Mutations in a minibinder against a putative Se/S carrier protein-like domain

The binder covers a target surface made of two helical patches and the strands and loops that adjoin them, with both nonpolar and charged side chains. The target is a putative Se/S carrier protein-like domain-containing protein from Carboxydothermus, possibly a single domain of it. The 90-residue binder meets it through helices 1 and 3.

Target sequence: MRELVFLTFPSIHHLLQLEDILKEKSFKFQMIPLPREIRSDCGTCLLIEKEATENILTLAQKQGIPVEGVYPVTDEKKIRFYQKLFSLM

Starting binder sequence: MSKRRKGKSSSSEDEEYLAKRYRERAERLFRQIVRLADPEEAEELAEEFRRLLRSASREPTPAVYQAILMFLRDLFDELIEIEARRAKAA

All structures and mutational effects here are computed predictions, not measurements. Every mutation is in the binder, and each mutant is made from and compared with the reference, the best design so far.

(1) L79I alters binder Leu79 in helix 3, which rests against target Phe81. The mutant ranks lower and is dropped. Isoleucine still touches Phe81, so the contacts leave the result unexplained; a subtly poorer fit is possible.

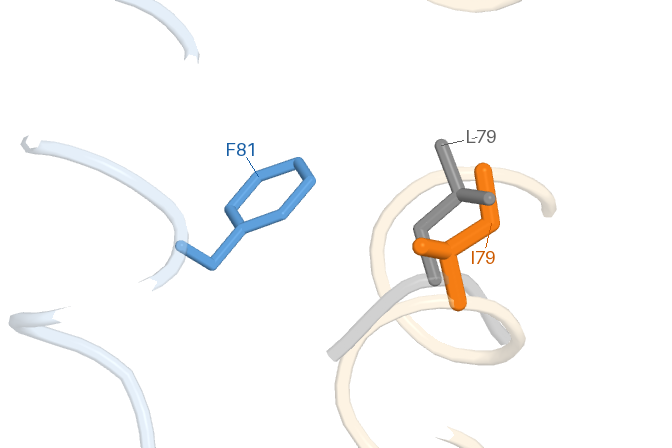
L79I beside target Phe81, with the old side chain in gray, the new one in orange and target residues in blue. Only one of the repeated predictions is pictured each time, with dashes for its possible hydrogen bonds; the text counts only contacts that most of the models share.

(2) F76I replaces a helix 3 ring that touches target Ile32, Pro33, Phe81, Tyr82 and Leu85. Predicted affinity is higher, and this mutant becomes the reference. Isoleucine keeps only Phe81 and Tyr82, but binder Leu29 now reaches target Pro33 and binder Gln32 hydrogen-bonds to the backbone of target Leu85. The smaller side chain may let helix 1 settle better.

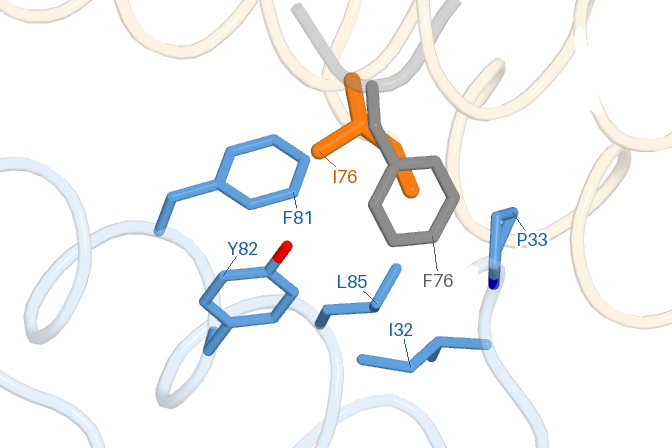
F76I among target Ile32, Pro33, Phe81, Tyr82 and Leu85.

(3) I80L moves the branch point of binder Ile80, a helix 3 residue lying against target Lys77, Lys78 and Phe81. The mutation is expected to reduce affinity and is not kept. Leucine retains those partners, but binder Ile76 loses target Tyr82, suggesting that shape here influences the neighboring packing.

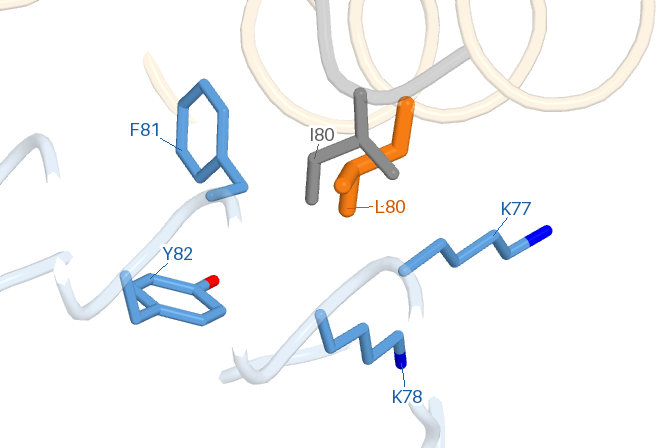
I80L with target Lys77, Lys78, Phe81 and Tyr82.

(4) L18T, Q32Y and I33L in helix 1 accompany L79W. Binder Leu18 touches target Ile12 and His13, binder Gln32 hydrogen-bonds to target Gln30 and Leu85, binder Ile33 grazes Leu85, and binder Leu79 meets target Phe81. The combination ranks lower and is discarded. The threonine hydrogen-bonds to His13, while the tyrosine lies against target Gln30, Leu88 and Met89 without glutamine's hydrogen bonds. That loss may contribute, although no mutation is isolated.

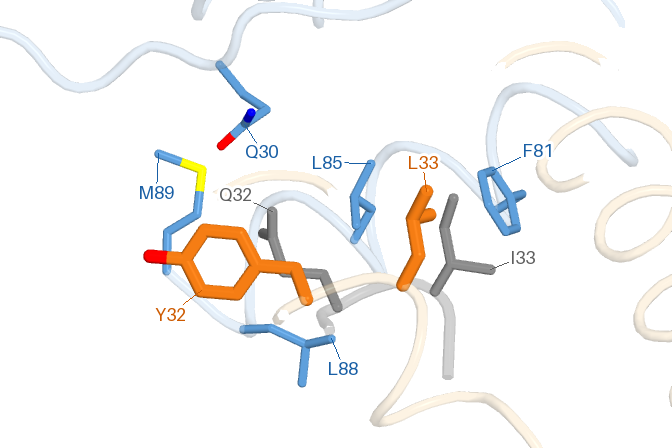
Q32Y and I33L near target Gln30, Phe81, Leu85, Leu88 and Met89.

(5) R21M, L29Y, I76F and I80V span both interface helices. Binder Arg21 forms salt bridges with target Glu19 and Asp20, binder Leu29 touches target Ile32, Pro33 and Leu85, and both replaced isoleucines meet target Phe81. Predicted affinity is much lower, so the reference stands. The arginine's bridges vanish, the tyrosine hydrogen-bonds to target Thr44, and the binder shifts, perhaps because the added rings crowd around Pro33.

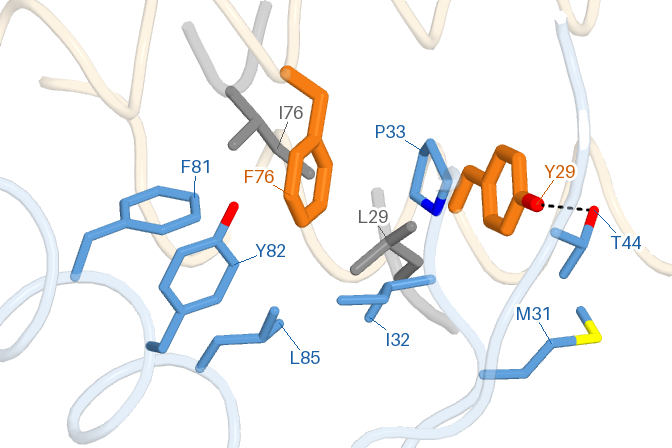
L29Y and I76F with target Met31, Ile32, Pro33, Thr44, Phe81 and Leu85.

(6) L36K changes a helix 1 leucine nestled among target Phe81, Lys84, Leu85 and Leu88. This mutant is expected to be a much weaker binder and is dropped. The new lysine reaches only Leu88, and binder Gln32 loses its hold on Leu85. A positive charge probably suits neither this nonpolar patch nor the nearby target lysine.

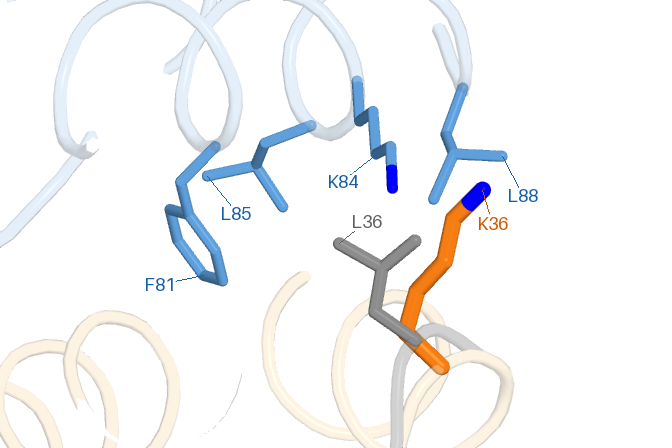
L36K among target Phe81, Lys84, Leu85 and Leu88.

(7) L18V is combined with Q66K, D77E and A87E in helix 3. Binder Leu18 touches target Ile12 and His13, binder Asp77 pairs with target Arg36, and binder Gln66 and Ala87 lack stable partners. The mutant ranks higher, and all four mutations enter the reference. Valine keeps leucine's partners, and the lysine only brushes target Gly43. Binder Glu77 keeps the Arg36 bridge and adds packing and a hydrogen bond to that residue's backbone, despite lying near target Glu37. Binder Glu87 pairs with target Arg80, and binder Asp14 now hydrogen-bonds to His13. These polar contacts plausibly help, but the credit cannot be divided.

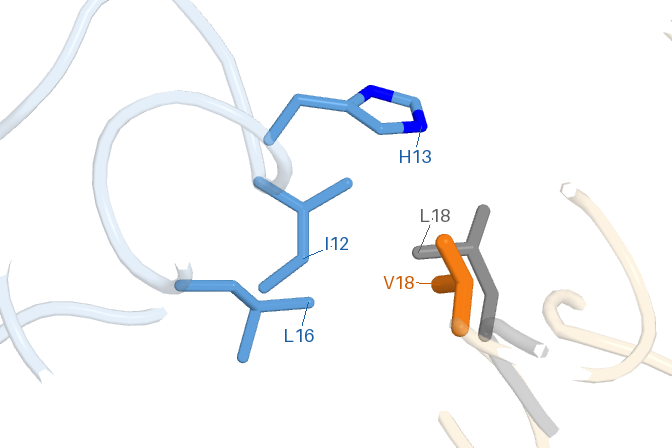
L18V beside target Ile12, His13 and Leu16.

(8) S57K affects a helix 2 serine with no lasting target contact. Predicted affinity is essentially unchanged, and serine stays. Lysine finds no stable partner either, which probably explains the indifference.

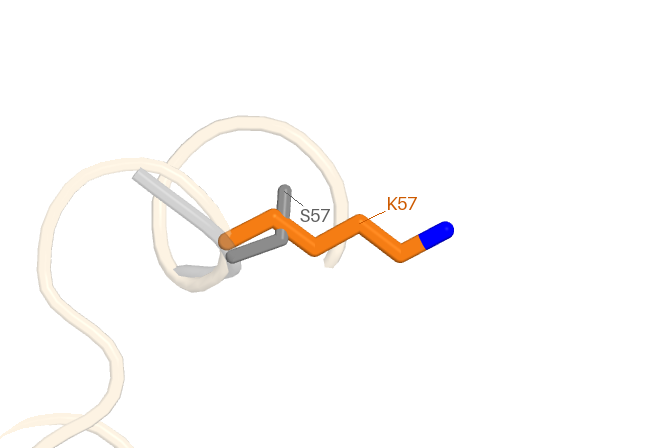
S57K, with no target residue near enough to be drawn.

(9) Y22H replaces a helix 1 tyrosine that rests on target Ile12 and Met31. The mutant ranks far lower and is not kept. Histidine merely skims target Ile12 and Thr44, and binder Asp14 and Gln32 lose hydrogen bonds. The smaller, more polar ring seems unable to span the nonpolar surface that tyrosine covers.

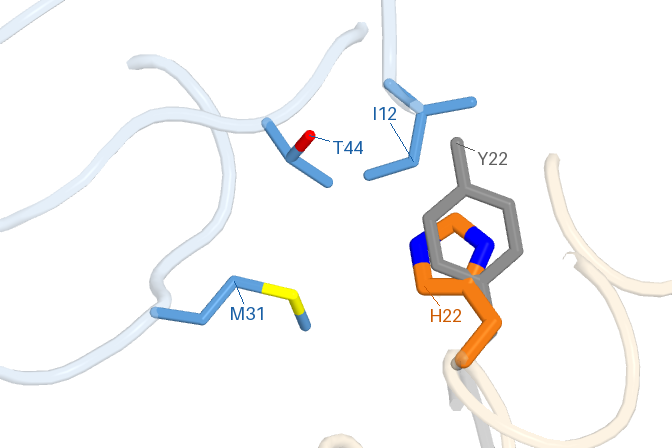
Y22H with target Ile12, Met31 and Thr44.

(10) D14E, Q32D, E77D and E83L alter polar contacts. In helix 1, binder Asp14 hydrogen-bonds to target His13 and binder Gln32 to target Gln30 and Leu85; in helix 3, the glutamates pair with target Arg36 and Lys84, respectively. The set is expected to reduce affinity and is discarded. The hydrogen bonds to His13 and to the Leu85 and Arg36 backbones disappear, and the new leucine trades the Lys84 bridge for target Phe81. The aspartates may be too short to reach those backbones.

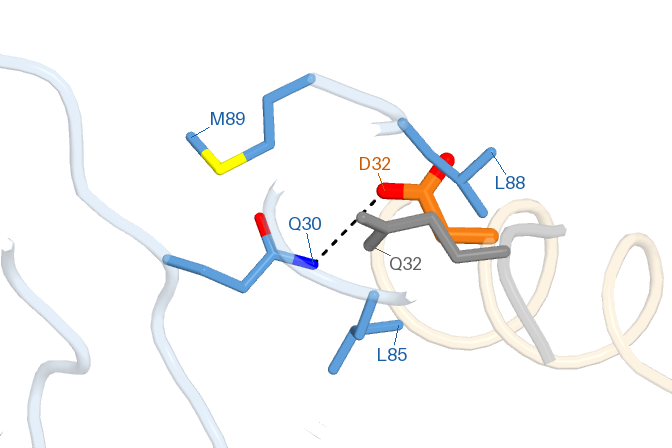
Q32D near target Gln30, Leu85, Leu88 and Met89.

(11) R21M, Q32E, I76L and E77R come together. On the target, the original arginine pairs with Glu19 and Asp20, the glutamine bonds to Gln30 and Leu85, the isoleucine touches Phe81 and Tyr82, and the glutamate pairs with Arg36. Predicted affinity is far lower, leaving the reference in place. The binder's placement is too uncertain to assign contacts. Lost salt bridges and a positive charge facing target Arg36 are possible causes.

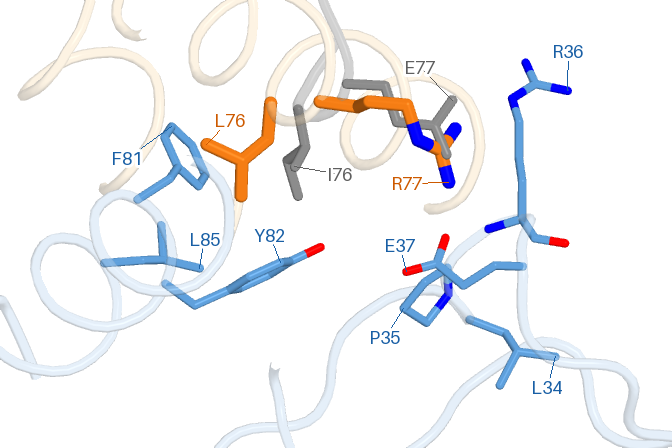
E77R and I76L laid onto the reference pose, near target Leu34, Pro35, Arg36, Glu37, Phe81 and Tyr82.

(12) Q32Y, R35K, M70R and I76Y replace residues whose target partners include Gln30, Leu88, Pro33 and Phe81, respectively. Ranking far lower, the mutant is set aside. Binder Tyr32 bonds to Gln30 but not to the backbone of target Leu85, the lysine retains Leu88, binder Arg70 has no stable partner, and binder Tyr76 loses target Tyr82. Binder Arg21 also loses its salt bridges, so the added bulk may unsettle helix 1.

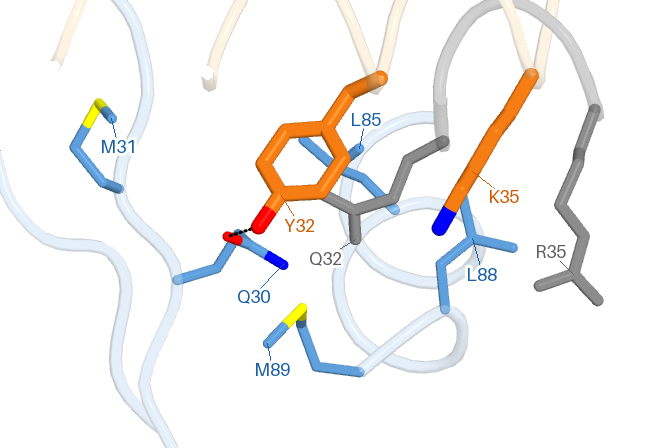
Q32Y and R35K with target Gln30, Met31, Leu85, Leu88 and Met89.

(13) D14M, R21Q, L72A and E83D change residues that, in order, hydrogen-bond to target His13, pair with target Glu19 and Asp20, graze target Pro33, and pair with target Lys84. The mutant ranks about level with the reference, which is retained. The His13 bond and the arginine's bridges go, but binder Asp83 pairs with target Arg80 as well as Lys84, and binder Arg73 bonds to the backbone of target Leu34. Gains and losses may cancel.

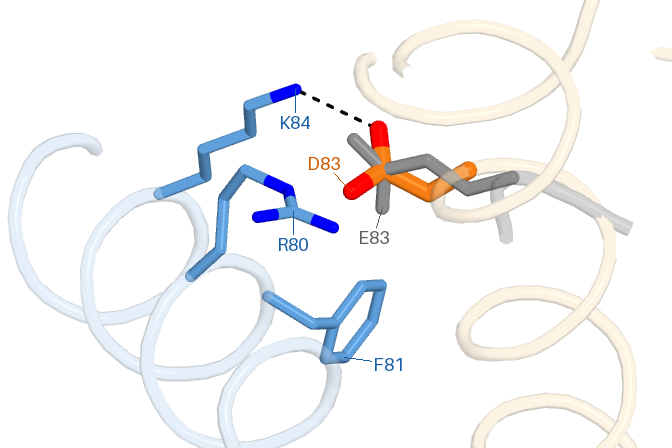
E83D beside target Arg80, Phe81 and Lys84.

(14) L36Y places a ring where binder Leu36 meets target Phe81, Lys84, Leu85 and Leu88. A weaker binder is expected, and leucine stays. Tyrosine keeps Phe81 and Lys84 but loses both target leucines, suggesting that a flat ring fits this patch less well than a branched aliphatic chain.

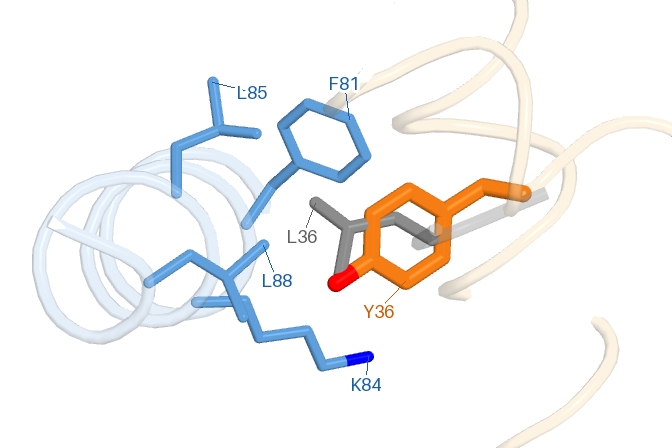
L36Y among target Phe81, Lys84, Leu85 and Leu88.

(15) R28Y and Q32N in helix 1 join L69M and R73F in helix 3. Binder Arg28 lacks a stable partner, binder Gln32 bonds to target Gln30 and Leu85, and binder Leu69 and Arg73 touch target Pro33, the arginine also meeting target Arg36. Predicted affinity is much lower, and none is kept. The tyrosine reaches target Met89, and the helix 3 replacements gain nonpolar contacts around Pro33, but asparagine makes neither of glutamine's hydrogen bonds. Its shorter reach may contribute.

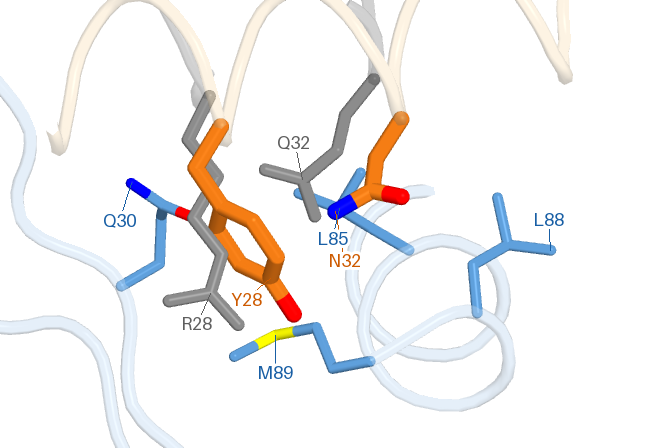
Q32N and R28Y near target Gln30, Leu85, Leu88 and Met89.

(16) V18K alters binder Val18, which sits against target Ile12 and His13. The mutation is expected to reduce affinity sharply and is dropped. Lysine keeps only Ile12, and binder Asp14 also parts from His13. A long, charged chain probably disrupts a site suited to a compact nonpolar one.

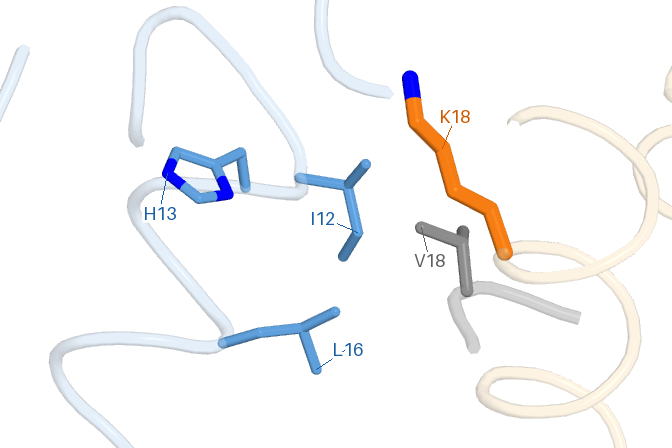
V18K beside target Ile12, His13 and Leu16.

(17) E87D shortens the helix 3 glutamate that pairs with target Arg80. The ranking hardly moves, and glutamate is retained. Aspartate forms the same salt bridge, so either length appears acceptable.

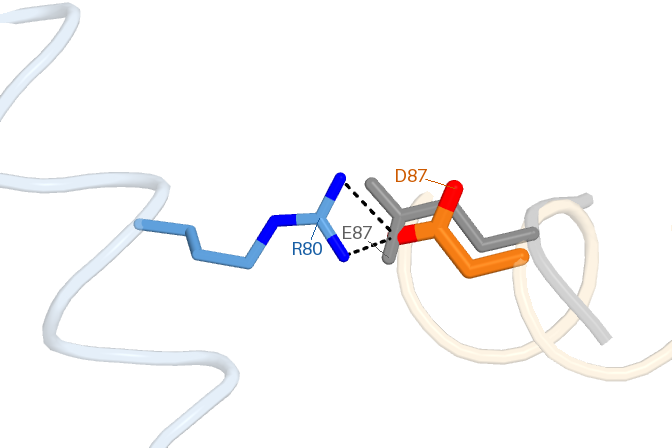
E87D with target Arg80.

(18) R21D, R25D, I80Q and E83Q are made together. Both helix 1 arginines pair with target Glu19, the first also with target Asp20; binder Ile80 touches target Lys77, Lys78 and Phe81, and binder Glu83 pairs with target Lys84. The mutant is expected to be a far weaker binder and is discarded. All those bridges are lost, binder Asp25 sits near the like-charged Glu19, and binder Gln80 loses Lys78. Charge mismatch is a likely contributor.

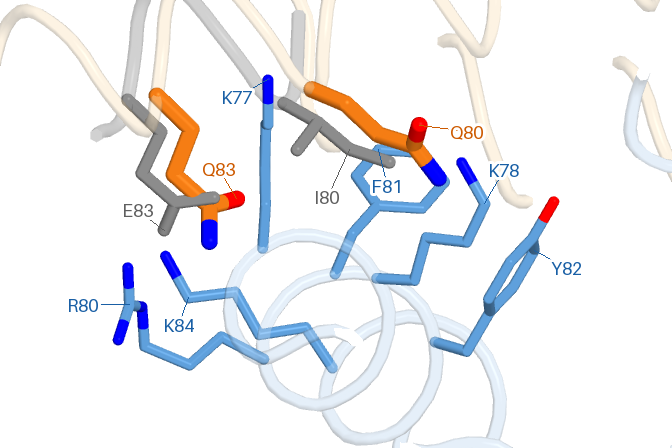
I80Q and E83Q with target Lys77, Lys78, Arg80, Phe81, Tyr82 and Lys84.

(19) L69I, I80V, A84R and E87M all lie in helix 3. On the target, the original leucine touches Pro33, the isoleucine Lys77, Lys78 and Phe81, the alanine Lys77, and the glutamate Arg80. This mutant ranks far lower and is not adopted. Binder Ile69 adds target Thr44 and the valine preserves its predecessor's partners, but binder Arg84 and Met87 make no lasting contact. Adding a positive charge and removing a negative one probably disfavors approach to this basic target helix.

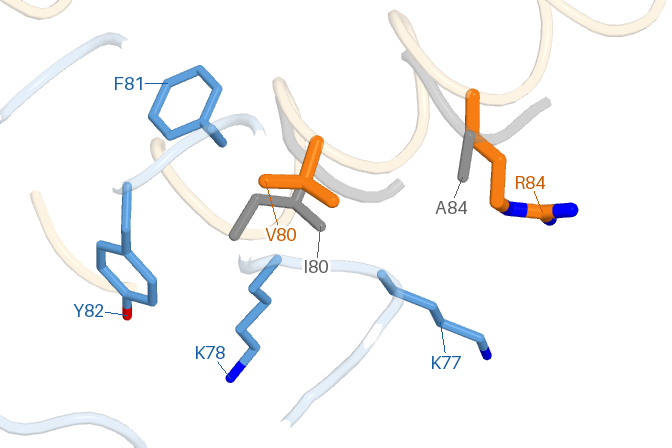
I80V and A84R near target Lys77, Lys78, Phe81 and Tyr82.

The best design overall is mutant 7, which carries L18V, Q66K, F76I, D77E and A87E. It ranks far higher than the starting design, and its interface is predicted with confidence.

Final binder sequence: MSKRRKGKSSSSEDEEYVAKRYRERAERLFRQIVRLADPEEAEELAEEFRRLLRSASREPTPAVYKAILMFLRDLIEELIEIEARREKAA

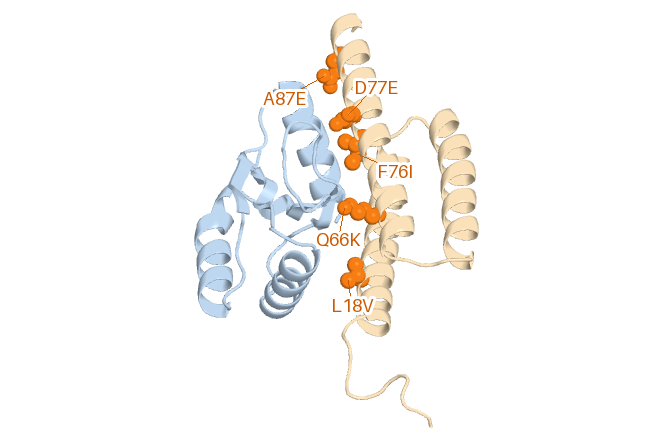
The final complex, with the target in pale blue, the binder in pale orange and side chains that differ from the start as orange spheres.

The predictions favor closely fitted aliphatic side chains around target Phe81, Leu85 and Leu88: binder Leu36, Ile76, Leu79 and Ile80. Isoleucine outranks phenylalanine at position 76 despite touching less of the target, and even swapping leucine and isoleucine at 79 or 80 lowers predicted affinity. Near target Ile12, they favor binder Tyr22 and a nonpolar residue such as valine at position 18.

Polar preferences are less certain because they rest mostly on combined mutations. The favored design has binder Gln32 reaching target Gln30 and the Leu85 backbone, binder Arg21 and Arg25 facing target Glu19, and acids at binder positions 77, 83 and 87 facing target Arg36, Lys84 and Arg80, respectively. Every mutant that replaces Gln32 ranks lower, whereas Arg21 is dispensable in one combination and aspartate serves at 87. The predictions argue against lysine at binder positions 18 and 36, histidine at 22, aromatic rings at 36 and 76 and, more tentatively, new charges that match those on the facing target helices.